# Nanobody edits against a bacterial winged helix-turn-helix regulator

A glutamate sat on a helix just ahead of a short His-Pro-Gly loop in the target, a bacterial winged helix-turn-helix transcriptional regulator. All structures and binding outcomes here were computed, not measured.

Target: MALRVVFPTKSSGAADRCAREILETVPLVMRVVRAEMRRQGALVVSVPQFRALAFVERHPGVSLAGVAEHLGVTAPTASTIVDRLVRRGLVGRVPDPEERRRVVLSLTPAGGRLFARLRARARRQVATRLEGASAADLRKVTAALAVLDRLFREEARVIG

Starting nanobody: QVQLQESGGGLVQAGGSLRVSCAASGRPLSVYIAAWFRQAPGKEREFLAAMAGATNTDYGDSVRGRFTISRDYAKNSVDLQLDGLRPEDTAVYYCAAGRGGLRRSLEESYKYWGQGTQVTVSS

Folding the sequences together gives this model.
Amino acid sequence: MALRVVFPTKSSGAADRCAREILETVPLVMRVVRAEMRRQGALVVSVPQFRALAFVERHPGVSLAGVAEHLGVTAPTASTIVDRLVRRGLVGRVPDPEERRRVVLSLTPAGGRLFARLRARARRQVATRLEGASAADLRKVTAALAVLDRLFREEARVIG
Amino acid sequence: QVQLQESGGGLVQAGGSLRVSCAASGRPLSVYIAAWFRQAPGKEREFLAAMAGATNTDYGDSVRGRFTISRDYAKNSVDLQLDGLRPEDTAVYYCAAGRGGLRRSLEESYKYWGQGTQVTVSS
Repeated sequence: MALRVVFPTKSSGAADRCAREILETVPLVMRVVRAEMRRQGALVVSVPQFRALAFVERHPGVSLAGVAEHLGVTAPTASTIVDRLVRRGLVGRVPDPEERRRVVLSLTPAGGRLFARLRARARRQVATRLEGASAADLRKVTAALAVLDRLFREEARVIG
Repeated sequence: QVQLQESGGGLVQAGGSLRVSCAASGRPLSVYIAAWFRQAPGKEREFLAAMAGATNTDYGDSVRGRFTISRDYAKNSVDLQLDGLRPEDTAVYYCAAGRGGLRRSLEESYKYWGQGTQVTVSS
């Protein structure tokens, strides 16, 4: 069976202009978030450990291989990073509920609380930048983000 | 195998609140995406909310801002706080659990289901 190549239709000018604004603006917000997470993470966990925590938080039940792929490291290196998180009581290893020979990862209650604290501090840094905005402008931003959430929400992939 | 049991349903007047809880046994609920659905008589099952990890949540549009999903690691449970209830929220509320990598709003993404708990909102 031959693959059918579908050329995308030309986007409207409004969609293209909006896309340009998104690409210019979202990184500015994410820079604030990443800087705060790095600052607080460096006091508690290394950068690779934080990246692993964040990934496991978003993808409960992910394999060690999935963590290795996400981090861009070898399986032994991912194992070392994860081992340190397990010894610190932040990540748990459990047998895969669907495939007994696989070990999967999830955050422990302590790991969940740590990650939630780090995210809360990042949220506060963003909120500080928003304090000068009017209530009307904040409503516009919130409404726009709801539209983006609807348009860009993707299902998590099974990572094996 | 994970087994799910809902509780906390009941009768409440419009404008009121309830908290429904989904307790899991057999396996840690933390290795699944946990979700709440509801089904009113004669209607399709409706997605309400899903949770992965401690803070990764999704909400159906009809309940965003009124319902809040949360996780209790000690009780191995996922709860749904129902605020601002209206008669049209009357339904059986179901807890579900499934693996990541699938659309969270679809029933087909969830392998394990509870028996449901009835929520009735009187006018």

Both chains were numbered sequentially, without antibody-specific numbering. Each mutant was made from, and compared with, the best nanobody so far, called the reference. The starting nanobody had no reliable pose.

## Mutant 1

Ala54Thr/Thr55Val/Gly101Tyr had a plain consequence for predicted complex formation: a gain. A pose emerged, with the backbones of CDR2 residues Thr54 and Val55 hydrogen-bonded to target Glu57. Thr54 also bonded to the target's Gly112 backbone, while Val55 lay against its helical Phe115, Ala116 and Arg119. In CDR3, Tyr101 met target Arg157 and Ile159. All three edits were carried forward, their contributions unseparated.

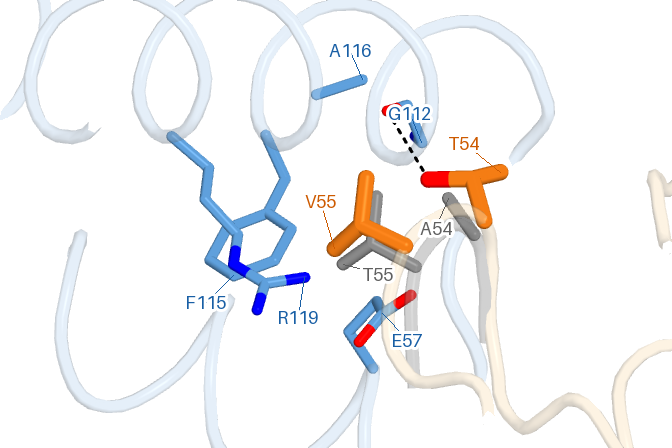
Thr55Val and Ala54Thr near target Glu57, Gly112 and Phe115, with old side chains gray, new ones orange and target residues blue. In every panel, a dashed line is a polar contact in that particular model; the text goes by what most predictions agree on, which may be fewer bonds.

## Mutant 2

The binder was altered by Asn56Met/Leu106Arg, and its predicted grip tightened. In CDR2, Asn56 had touched target Arg58; Met56 added a backbone bond to target Glu57 and packing against Glu57 and Phe115. Its longer, nonpolar side chain plausibly suited that aromatic neighbour. CDR3 position 106 made no lasting contact either way. This became the reference.

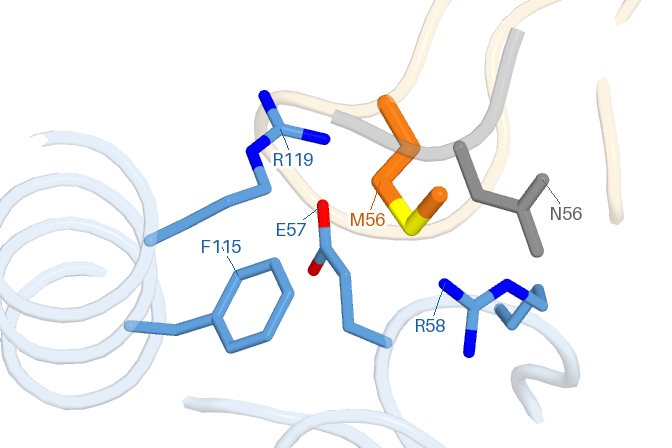
Asn56Met beside target Glu57, Arg58, Phe115 and Arg119.

## Mutant 3

The binder with Val31Gly/Thr54Trp was a far weaker predicted hit than the reference, with no dependable pose. CDR1's Val31 had nestled among target Gly61, Val94, Pro97 and Val104, while Thr54 had bonded to target Glu57 and touched Leu107 and Gly112. Glycine probably left a gap, and tryptophan may have crowded the helix.

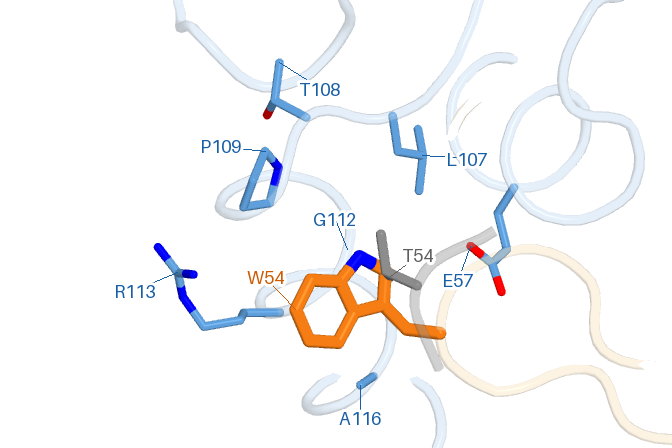
Thr54Trp among target Glu57, Leu107, Pro109 and Gly112.

## Mutant 4

Swapped into the reference, Arg27Lys/Ala52Arg/Gly53Ala severely impaired predicted binding. No pose held. CDR1's Arg27 had bonded to the target's Pro97 backbone, Ala52 had touched target Arg58, and Gly53 had paired backbone to backbone with target Glu57. Larger CDR2 residues may have obstructed that close approach.

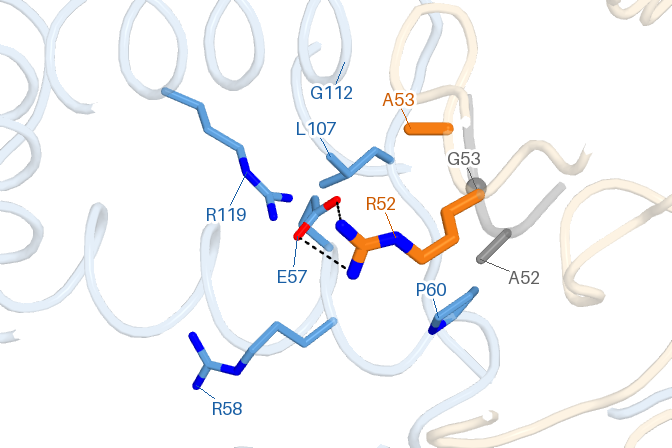
Ala52Arg and Gly53Ala near target Glu57, Arg58 and Pro60.

## Mutant 5

For predicted complex formation, Pro28Ile/Thr54Ile meant a large loss. Ile54 kept the backbone bond to target Glu57 but, lacking a hydroxyl, lost the side-chain bond, and touched target Pro109 instead of Leu107. CDR1 position 28 moved from target Val94 to Pro97, with which binder Arg27 lost contact. Either disturbance could have mattered.

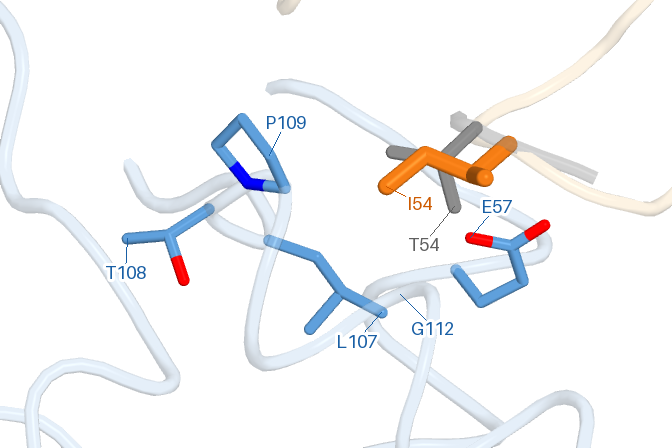
Thr54Ile beside target Glu57, Leu107, Pro109 and Gly112.

## Mutant 6

The binder was given Ile33Pro/Val55Ala, and its modelled grip loosened greatly. CDR1 position 33 still touched target Pro60. Ala55 retained the backbone bond to target Glu57 but no longer reached Phe115 or Ala116, suggesting that a methyl group was too small there. Binder Val31 also lost some packing.

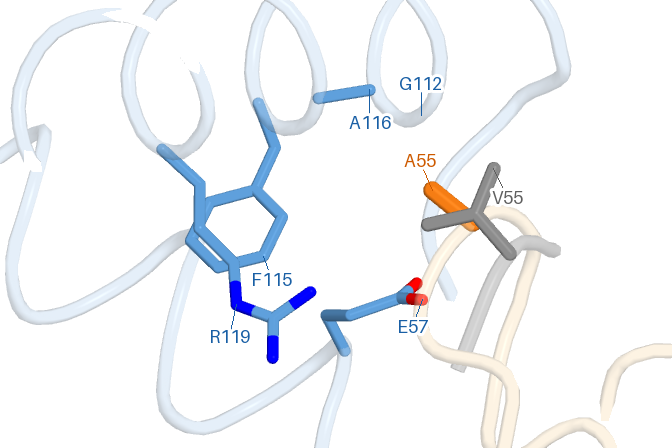
Val55Ala facing target Glu57, Phe115 and Ala116.

## Mutant 7

Asp58Phe/Tyr101Trp/Arg104Tyr gave a much weaker predicted hit, without a settled pose. Tyr101 had rested on target His59, whereas CDR2's Asp58 had no steady partner and CDR3's Arg104 only grazed target Arg58. These sparse contacts did not explain the loss.

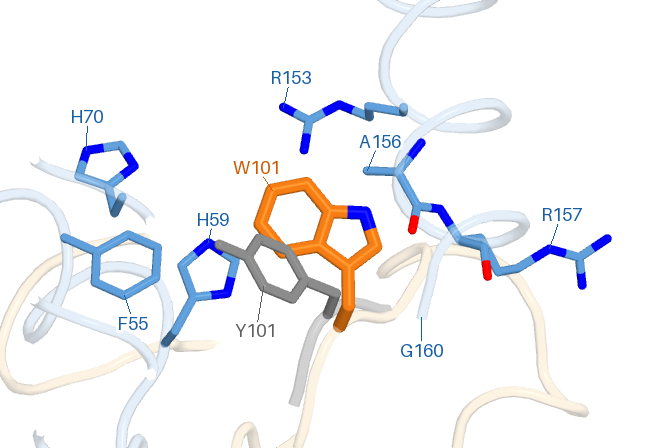
Tyr101Trp, laid onto the reference pose, near target Phe55, His59 and Arg153.

## Mutant 8

Placed in the reference, Arg99Pro/Gly100Lys sharply impaired predicted binding and left no credible pose. CDR3's Arg99 had formed a salt bridge with target Asp96, bonded to the Gly61 backbone and lain against Pro97; Gly100 had only brushed target His59. Proline could supply neither the charge nor the hydrogen bond, and both edits may have restricted the loop.

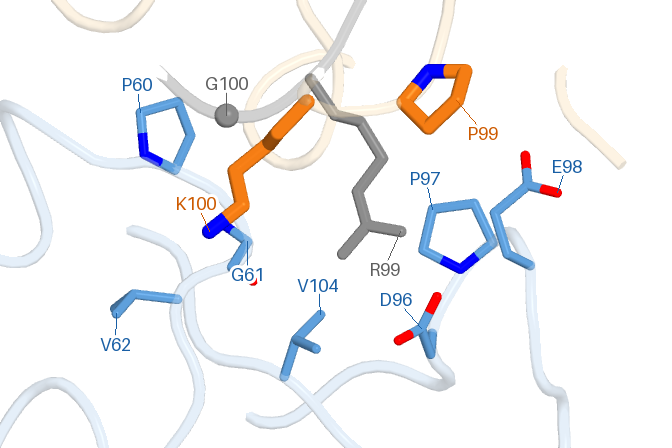
Arg99Pro and Gly100Lys near target Gly61, Asp96 and Pro97.

## Mutant 9

The predicted consequence of Ser30Asn/Thr54Val/Arg104Pro was a large loss, with no reliable pose. CDR1's Ser30 and CDR3's Arg104 had made only glancing contacts. Valine kept threonine's shape without the hydroxyl that bonded to target Glu57, a plausible cause, though proline could also have distorted CDR3.

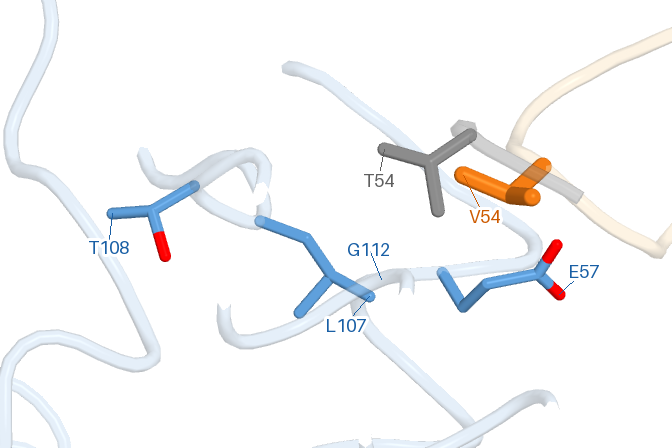
Thr54Val beside target Glu57, Leu107 and Gly112.

## Mutant 10

The binder was altered by Tyr32His/Thr54Gln/Val55Ser, and its expected grip slackened markedly. In CDR1, His32 kept tyrosine's contact with target Pro97. Gln54 lost the side-chain bond to target Glu57; Ser55 gained one but gave up packing on target Phe115 and Ala116. Binder Gly53 and Met56 lost their backbone bonds to Glu57 too. Polarity alone seemed no substitute for fit.

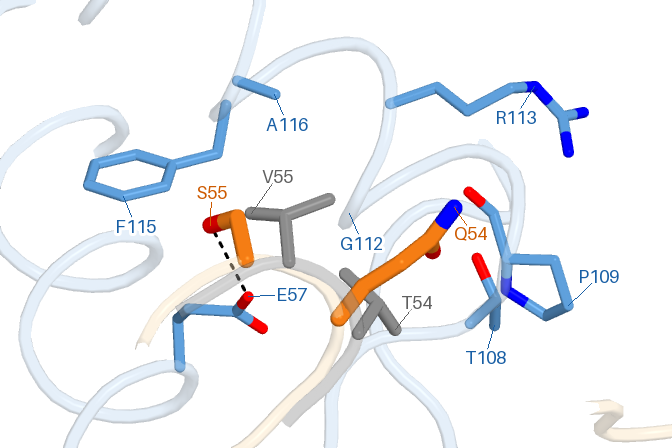
Thr54Gln and Val55Ser near target Glu57, Gly112, Phe115 and Ala116.

## Mutant 11

The binder with Val31Leu/Gly53Phe was a far weaker hit in the prediction, and its pose was unresolved. Both edits enlarged closely fitted residues: Val31 between the target's loops and strands, and Gly53 against the target's Glu57 backbone. Either may have lacked room.

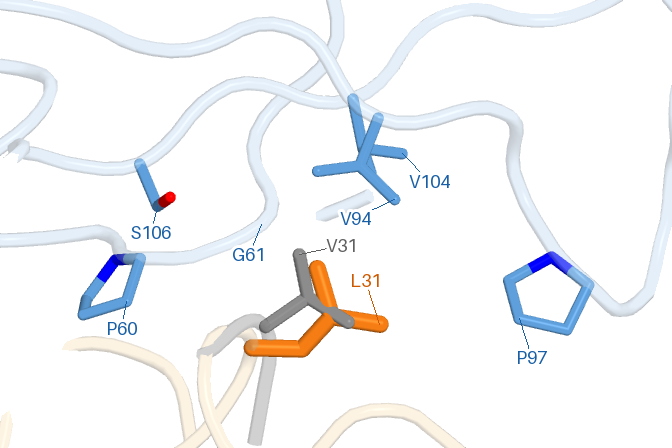
Val31Leu among target Gly61, Val94, Pro97 and Val104.

## Mutant 12

Introduced into the reference, Gly53Asn/Asp58Asn badly impaired modelled binding, and no pose was dependable. Asp58 had lacked a steady contact, so suspicion fell on Gly53 and its backbone bond with target Glu57. Alanine, phenylalanine and asparagine had now each accompanied a lost pose, suggesting little space for a side chain.

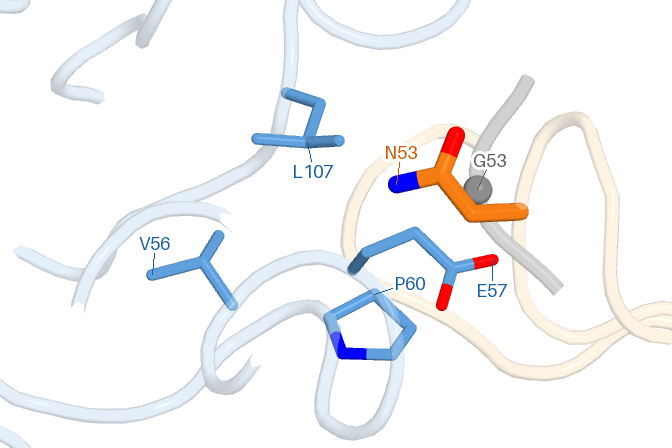
Gly53Asn near target Val56, Glu57, Pro60 and Leu107.

## Mutant 13

Val55Thr/Tyr101Gly brought a large loss in predicted complex formation. Restoring these two starting residues left the pose uncertain again, despite Thr54 and Met56. Threonine put a hydroxyl where valine had met target Phe115 and Ala116, and glycine removed the ring from target His59. At least one of those contacts probably mattered.

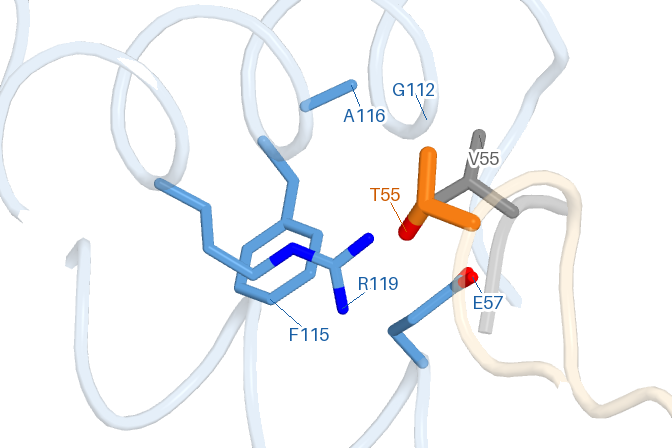
Val55Thr, laid onto the reference pose, facing target Glu57, Phe115 and Ala116.

## Mutant 14

The binder received Ser30Lys/Tyr32Arg, and its predicted grip loosened greatly, with no trustworthy pose. Ser30 had skimmed target Pro60 and Ser106, while Tyr32 had rested on target Pro97. Aromatic rings stack well on proline, and two long cationic chains may have fitted this surface poorly.

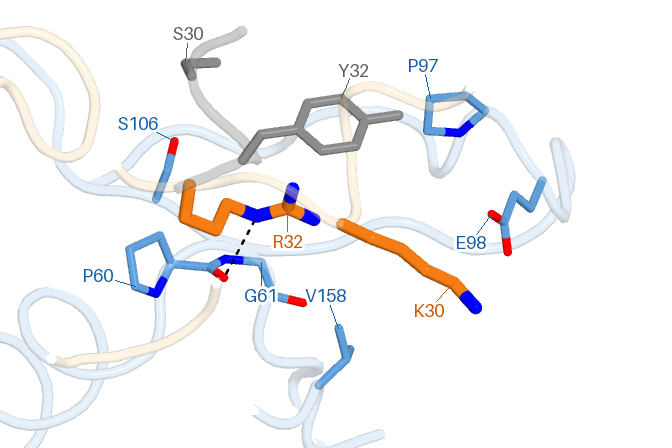
Tyr32Arg and Ser30Lys near target Pro60, Pro97, Glu98 and Ser106.

## Mutant 15

The binder with Leu102Trp/Ser105Arg was a far stronger predicted hit than the reference. Neither CDR3 position had held a steady contact. Trp102 now lay against target Arg58 and paired with its backbone, while Arg105 made a backbone bond to target Glu155 and packed against Arg153 despite their like charges. Binder Arg103 gained a salt bridge to target Asp149. Together the edits seemed to anchor CDR3 across the target's helix and C-terminal tail. This became the reference.

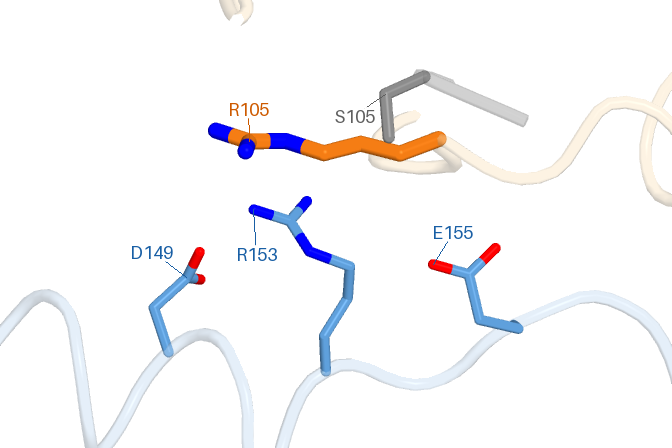
Ser105Arg beside target Asp149, Arg153 and Glu155.

## Mutant 16

Swapped into this reference, Arg99Tyr/Ser109Lys impaired predicted binding. Tyr99 touched target Gly61 but lost arginine's backbone-directed hydrogen bond there, along with salt bridges to target Asp96 and Glu98. In CDR3, Ser109 had bonded to target Glu155 and the Ala156 backbone; Lys109 merely grazed Glu154. Both sets of lost polar contacts may have contributed.

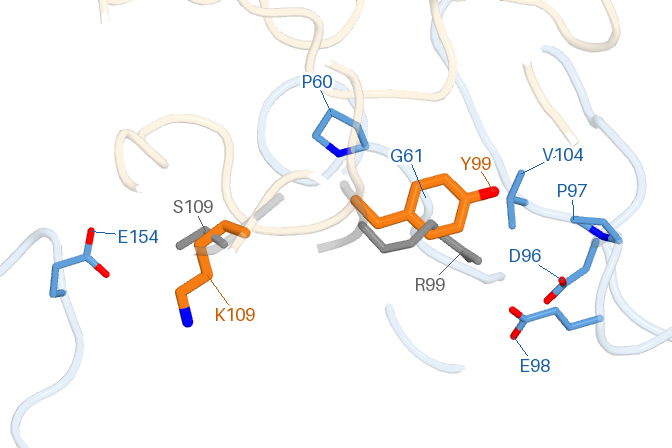
Arg99Tyr and Ser109Lys near target Gly61, Asp96, Glu98 and Glu154.

## Mutant 17

For predicted complex formation, Ser30Glu/Arg106Thr meant a loss. Position 30 remained peripheral. Arg106 had packed against target Glu155 and bonded to it through the binder's backbone; Thr106 offered only a side-chain bond. Both edits also made the binder more negative, perhaps unhelpful near the target's acidic loop and tail.

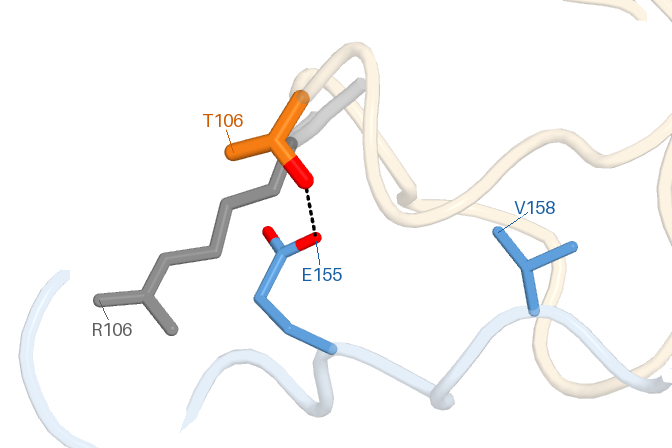
Arg106Thr near target Glu155 and Val158.

## Mutant 18

The binder was altered by Ala52Ser/Arg99Tyr, and its computed grip weakened greatly. Ser52 kept alanine's contact with target Glu57 and added a hydrogen bond. Tyr99, however, only brushed target Pro60, without the salt bridges to Asp96 and Glu98, and binder Arg27 lost its bond to target Pro97. As in mutant 16, the acidic loop appeared to need arginine, though that edit was never tested alone.

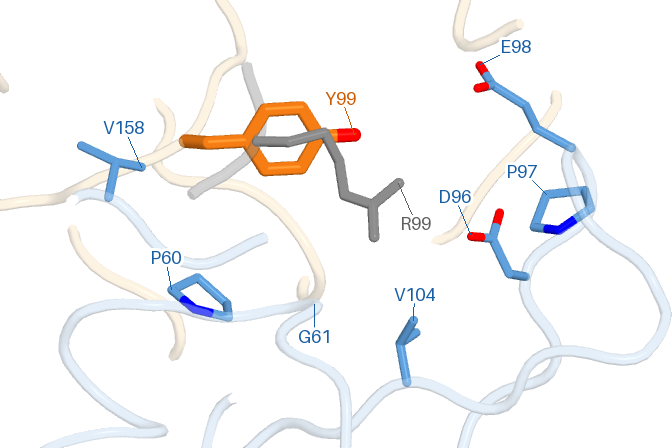
Arg99Tyr near target Pro60, Asp96, Pro97 and Glu98.

## What the target favored

Mutant 15 was the best overall, with a confident modelled interface and far better predicted binding than the start. It carried Ala54Thr/Thr55Val/Asn56Met/Gly101Tyr/Leu102Trp/Ser105Arg/Leu106Arg.

Final nanobody: QVQLQESGGGLVQAGGSLRVSCAASGRPLSVYIAAWFRQAPGKEREFLAAMAGTVMTDYGDSVRGRFTISRDYAKNSVDLQLDGLRPEDTAVYYCAAGRGYWRRRREESYKYWGQGTQVTVSS

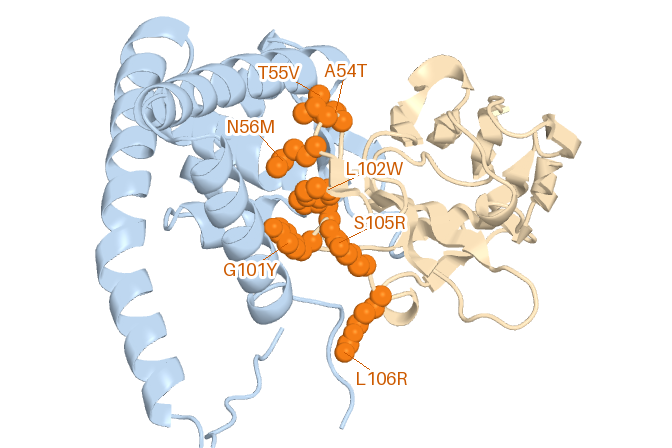
The final complex, with the target pale blue, the binder pale orange and side chains changed from the start as orange spheres.

Because edits always came in groups, single-position preferences remained inferences. The predictions favored a CDR2 backbone wrapped closely around target Glu57, with glycine at binder position 53, threonine's compact hydroxyl at 54, and nonpolar Val55 and Met56 against the target's Phe115 helix. In CDR1, they favored a snug Val31, with Arg27 and Tyr32 on target Pro97.

In CDR3, they favored Arg99 for target Asp96 and Glu98, and aromatic Tyr101 and Trp102 against target Arg58, with Tyr101 also on His59. Binder Arg103 paired with target Asp149, while Arg105, Arg106 and Ser109 held target Glu155. The predictions argued against enlarging binder position 53, resizing 31, replacing Thr54, making 55 smaller or polar, and removing the charge at 99.